# Nanobody design against an Ignisphaera DUF2283 domain-containing protein

Target sequence: MSGVKLMDEGNEEYVVDLKSLGNAKIIYNSVTDTLHIIIDEGEADKAMLLENNIVVRIRNGRVIEIGIPDITKIIQE

Starting nanobody, numbered sequentially along the chain: QVQLVESGGGLVQAGGSLRLSCAASGRTLNADYMGWFRQAPGKEREFVAVVHLIIDRTDYAHSVKGRFTISRDNAKNTVYLQMNSLKPEDTAVYYCAVGAISVRGELEEYWGQGTQVTVSS

All structures and binding outcomes here are computed predictions, not measurements.

## 1. Ile54Val/Gly105Ala

The predicted change in binding for Ile54Val/Gly105Ala is negligible. The swaps trim a methyl group from the binder's CDR2 and add one to CDR3. Neither version docks convincingly, so there are no contacts to compare, and the starting design remains the parent sequence.

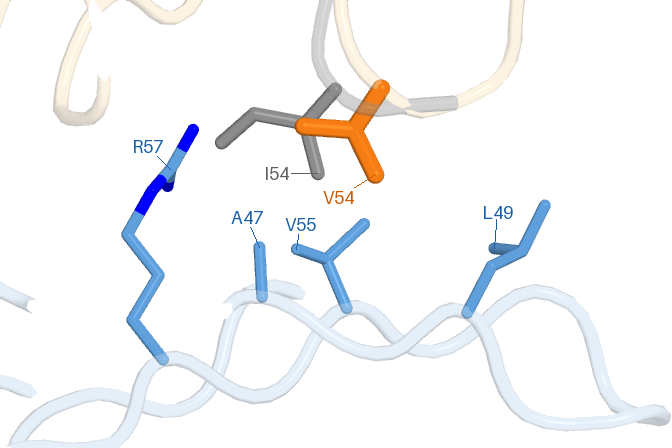
Ile54Val near target Ala47, Leu49, Val55 and Arg57, with the old side chain gray, the new one orange and target residues blue. The close-ups each come from a single predicted structure, whose polar contacts are dashed; the text goes by what most predictions agree on, which may be fewer bonds.

## 2. Val103Thr

The Val103Thr form is predicted to grip the target about as tightly as the parent sequence. Threonine adds a hydroxyl to CDR3 while keeping valine's branched shape. Placement on the target stays uncertain, and the swap is set aside.

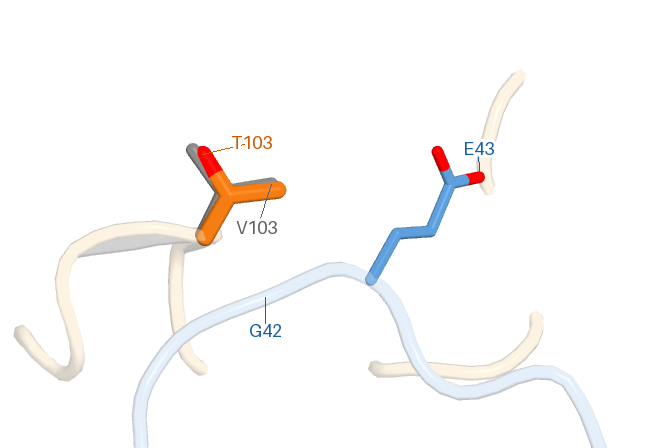
Val103Thr near target Gly42 and Glu43.

## 3. Val103Tyr

With Val103Tyr, the binder is expected to rank alongside the parent sequence. A large aromatic ring at this CDR3 position also yields no reliable binding arrangement, and is not kept.

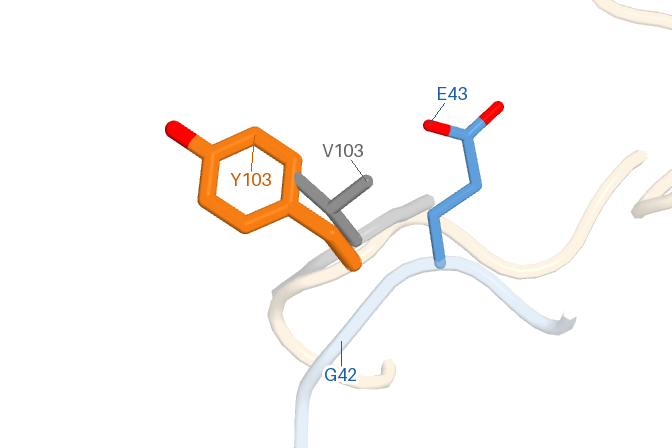
Val103Tyr near target Gly42 and Glu43.

## 4. Asp32Arg/Val103Thr

The Asp32Arg/Val103Thr variant is predicted to bind more avidly than the parent sequence, and a credible complex now appears. In CDR1, Arg32 forms a salt bridge with target Glu65 and lies against target His36 and Arg57, despite the latter's like charge. Thr103 rests on the target's Gly42–Glu43 loop, with a hydrogen bond between its backbone and that of Gly42.

Val103Thr alone made no clear difference, which points to the charge reversal: aspartate would probably repel Glu65, whereas arginine pairs with it. Whether Arg32 needs Thr103 is untested. Both swaps are carried forward.

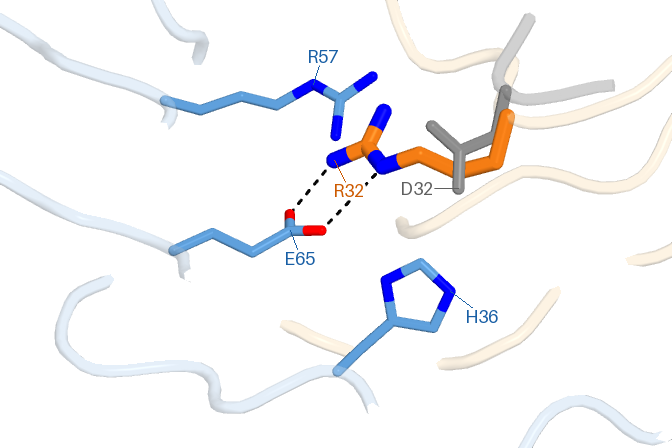
Asp32Arg with target His36, Arg57 and Glu65.

## 5. Arg57Trp/Ile101Leu

Should Arg57Trp/Ile101Leu be made, recognition of the target is expected to deteriorate sharply. In the parent sequence, the binder's Arg57 (CDR2) forms a salt bridge with target Asp70, and Ile101 (CDR3) sits against target His36 and Ile38. The variant has no dependable docking position. Tryptophan cannot supply the charge, and leucine's different branching may fit less well, but their effects cannot be separated. Neither is kept.

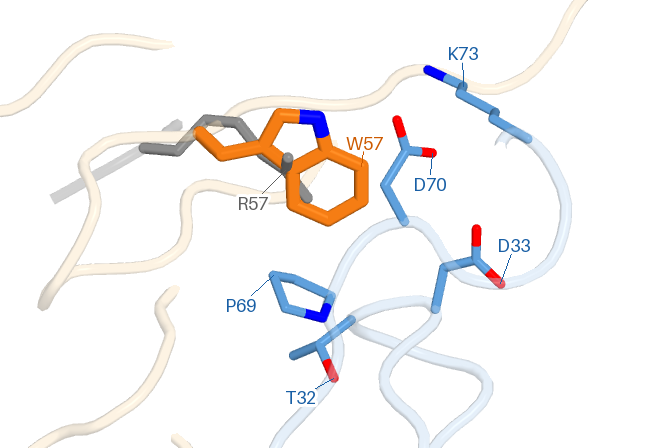
Arg57Trp near target Thr32, Asp33, Pro69, Asp70 and Lys73.

## 6. Arg57Phe/Glu106Asp

Under Arg57Phe/Glu106Asp, predicted binding is far worse, and the complex becomes uncertain. Phenylalanine cannot pair with target Asp70, while the shortened CDR3 residue, Glu106, only grazes target Lys25 and Ile27 in the parent sequence. Loss of the binder's Arg57 is common to this variant and the previous one, making it a likely cause, though it is never changed alone. Both swaps are dropped.

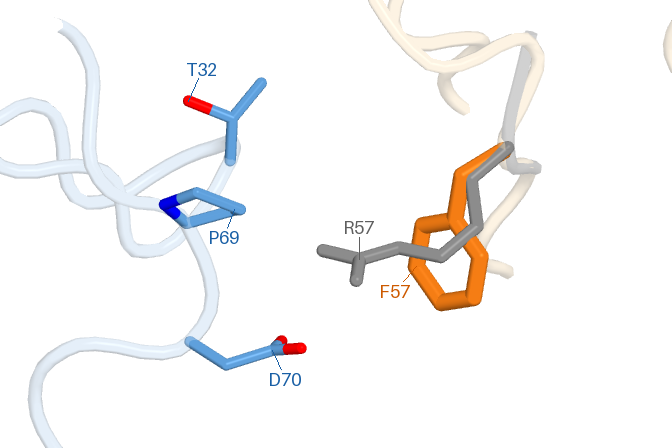
Arg57Phe, laid onto the earlier design's pose, near target Thr32, Pro69 and Asp70.

## 7. Arg32Tyr

The computed effect of Arg32Tyr is a decrease in binding. Tyrosine still meets target His36 but loses the Glu65 salt bridge and the contact with target Arg57. Elsewhere, binder Asn30 gains contacts with target Glu43 and Ala44, and Ile54 with target Arg57, while binder Tyr33 loses target Asn29 and Ile55 loses target Asn53 and Val55. The salt bridge seems worth more than relief from the nearby like charge, and Arg32 stays.

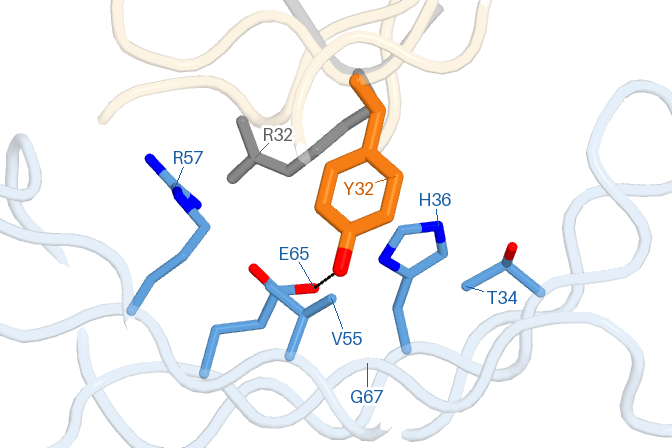
Arg32Tyr near target Thr34, His36, Val55, Arg57 and Glu65.

## 8. Tyr33Arg/Thr103Ile

The Tyr33Arg/Thr103Ile form is predicted to grip the target far less tightly, and it cannot be placed with confidence. In the parent sequence, CDR1's Tyr33 covers target Asn29, Val31 and Thr32, a neutral patch that may suit a ring better than a flexible, charged chain. Isoleucine also puts a nonpolar group beside the target's Gly42–Glu43 loop. Either swap could contribute, and neither is kept.

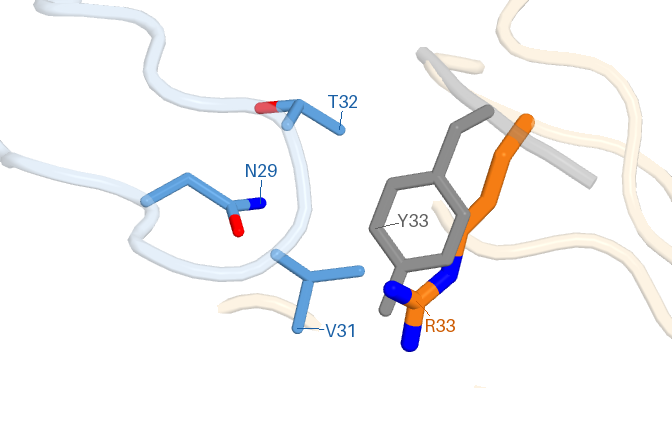
Tyr33Arg near target Asn29, Val31 and Thr32.

## 9. Arg104Asp

With Arg104Asp, the binder is expected to rank below the parent sequence. Arg104, in CDR3, only brushes target Lys25 and Glu41. Asp104 gains a backbone hydrogen bond to Lys25, and binder Ile55 and Leu107 pick up target Leu49 and Asn29, respectively. However, the backbone bond from Thr103 to target Gly42 is lost. An acid near this acidic target loop may unsettle CDR3, and Arg104 is retained.

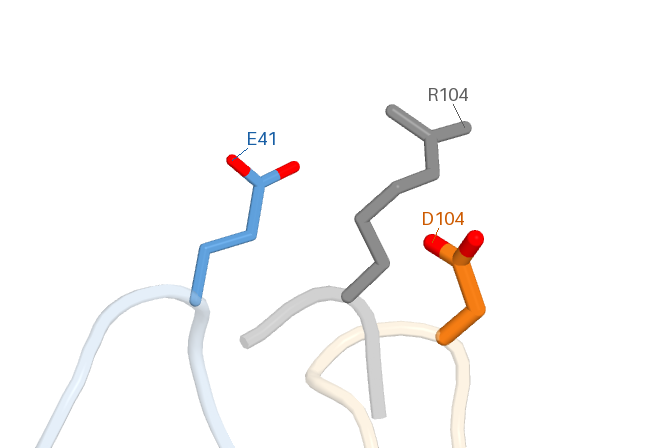
Arg104Asp near target Glu41.

## 10. Leu107Ala

The Leu107Ala variant is predicted to bind more avidly than the parent sequence. Both side chains lie against Ile27 on a target strand, so the contacts do not explain the gain. Possibly a methyl group is enough here and lets CDR3 settle more easily. Ala107 joins the parent sequence.

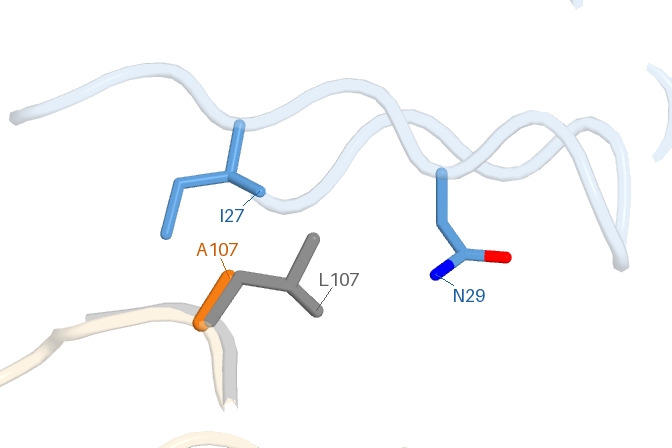
Leu107Ala near target Ile27 and Asn29.

## 11. Ile55Ser

Should Ile55Ser be made, recognition of the target is expected to improve. In CDR2, Ile55 touches target Asn53, Val55 and Pro69, whereas serine keeps Asn53 and exchanges the other two for Leu49. A salt bridge between binder Arg27 and target Glu43 also disappears. A small polar residue may sit more comfortably beside Asn53 than a bulky hydrophobic one. Ser55 is carried forward.

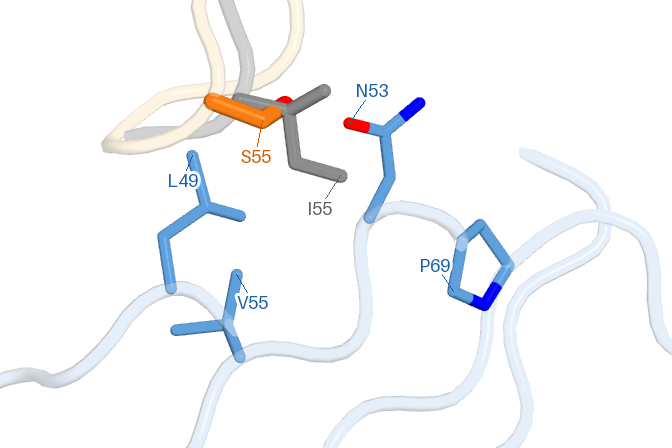
Ile55Ser near target Leu49, Asn53, Val55 and Pro69.

## 12. Leu53Phe

Under Leu53Phe, predicted binding is essentially unaffected. This CDR2 position is peripheral: leucine skims target Arg57, and phenylalanine skims target Val55. The salt bridge from binder Arg27 to target Glu43 returns without evident benefit, suggesting that it matters little. The parent sequence stands.

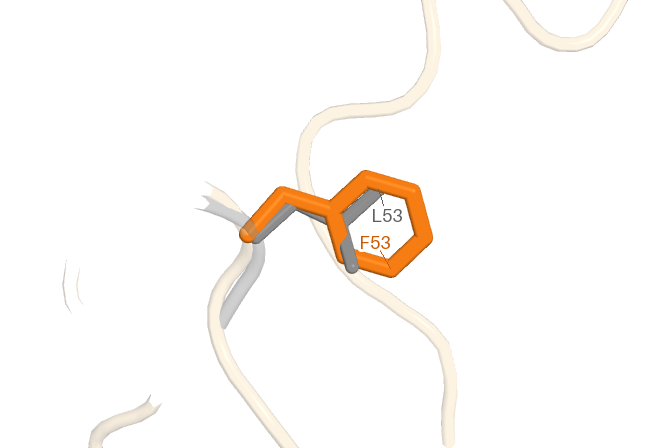
Leu53Phe, with no target residue close enough to be drawn.

## 13. Tyr33Met

The predicted change for Tyr33Met is a large decrease in binding, with no reliable docking position left. This single swap isolates Tyr33, which spans target Asn29, Val31 and Thr32. Methionine is hydrophobic but narrow and flexible, so tyrosine's broad ring, and perhaps its hydroxyl, seem to be what this patch needs. Tyr33 stays.

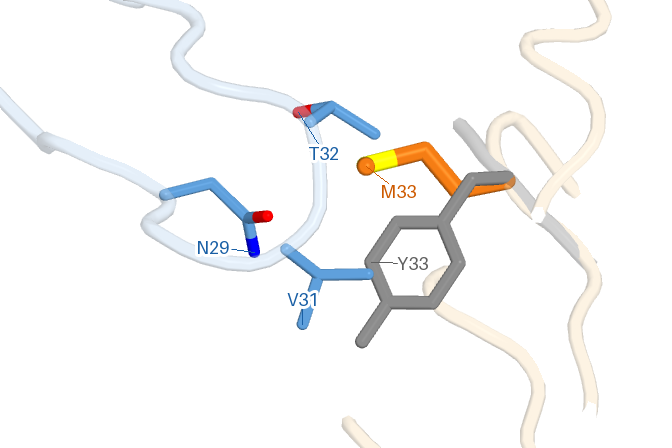
Tyr33Met, laid onto the earlier design's pose, near target Asn29, Val31 and Thr32.

## 14. Ser55Tyr/Arg104Asp

The Ser55Tyr/Arg104Asp form is predicted to grip the target far less tightly. Tyr55 keeps serine's contacts with target Leu49 and Asn53 and adds Pro69, while Asp104 puts a negative charge close to target Glu41, which arginine only grazes. Arg104Asp was already unfavorable on an earlier parent sequence, so repulsion probably contributes. Bulk at position 55 may add to the loss, but that is not isolated. Both swaps are dropped.

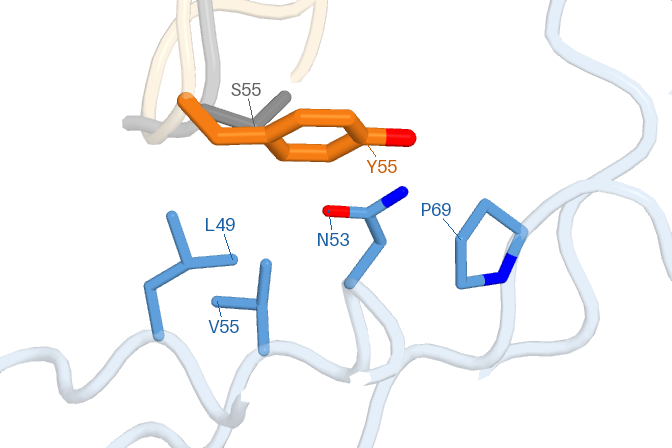
Ser55Tyr near target Leu49, Asn53, Val55 and Pro69.

## 15. Leu29Phe

With Leu29Phe, the binder is expected to rank alongside the parent sequence. The larger CDR1 side chain turns a glancing touch on target Glu43 into fuller contact. A nonpolar ring probably gains little from a charged loop residue, and Leu29 is retained.

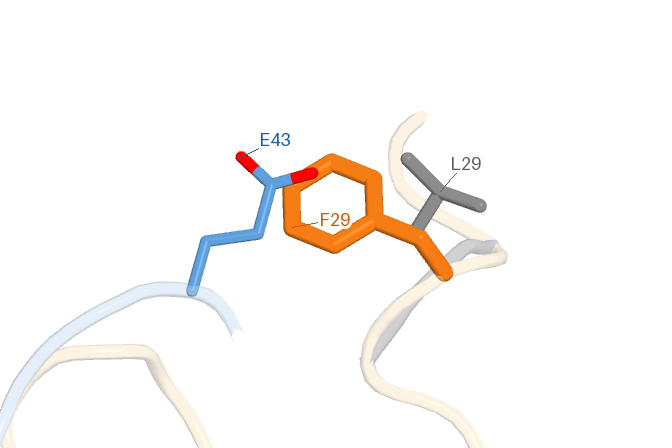
Leu29Phe near target Glu43.

## 16. Arg32Gln/Tyr33Val

The Arg32Gln/Tyr33Val variant is predicted to bind far less avidly than the parent sequence, and its placement is uncertain. Glutamine lacks the charge to pair with target Glu65, and valine is probably too small to cover target Asn29, Val31 and Thr32. This agrees with the single swaps at both positions, though the share of each is unknown. Neither is kept.

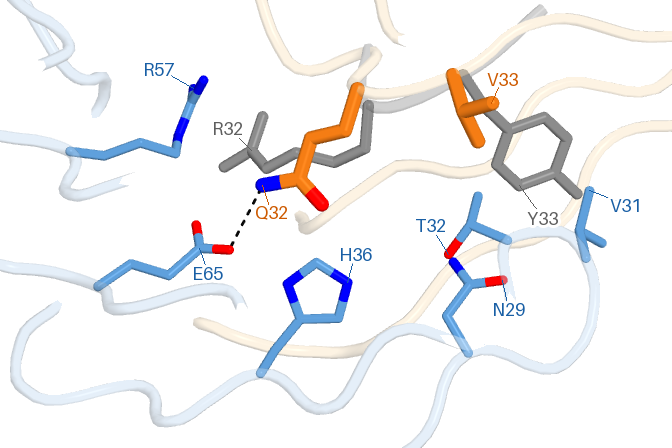
Arg32Gln/Tyr33Val near target Asn29, Val31, Thr32, His36, Arg57 and Glu65.

## The final design and what the target wants

The best design carries Asp32Arg/Ile55Ser/Val103Thr/Leu107Ala. It is predicted to bind far better than the starting design, with moderate confidence in the modelled interface.

Final sequence: QVQLVESGGGLVQAGGSLRLSCAASGRTLNARYMGWFRQAPGKEREFVAVVHLISDRTDYAHSVKGRFTISRDNAKNTVYLQMNSLKPEDTAVYYCAVGAISTRGEAEEYWGQGTQVTVSS

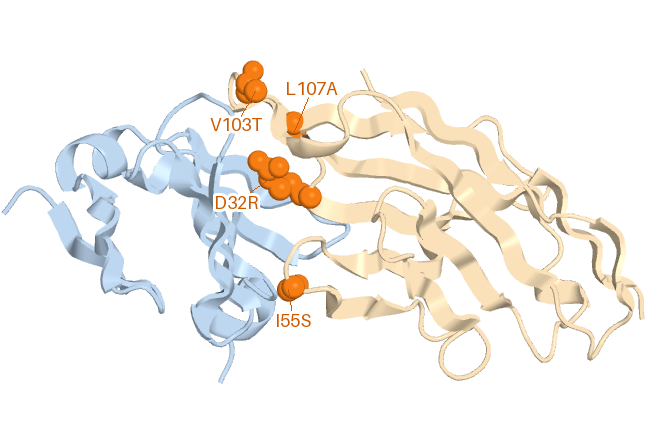
The whole final complex, with the target pale blue, the binder pale orange and side chains that differ from the start as orange spheres.

The predictions favor arginine at binder position 32, paired with target Glu65, and tyrosine at 33, covering target Asn29, Val31 and Thr32. Binder Phe37, Phe47 and Val50 also gather around Val31, and His52 meets Thr32, although these positions are untested. Paired swaps suggest keeping the binder's Arg57 opposite target Asp70, even with target Lys73 nearby.

Small side chains are favored at binder positions 55 and 107: serine beside target Leu49 and Asn53, and alanine against target Ile27. CDR3 also rests Ile101 on target His36 and Ile38, and makes backbone hydrogen bonds from Thr103 to target Gly42 and from Gly105 to target Lys25, though the need for these particular side chains is not established.

The predictions argue against removing the positive charge at binder position 32 or 57, replacing Tyr33, or placing an acid at 104 near target Glu41. Larger rings at the peripheral positions 29 and 53 bring no expected gain.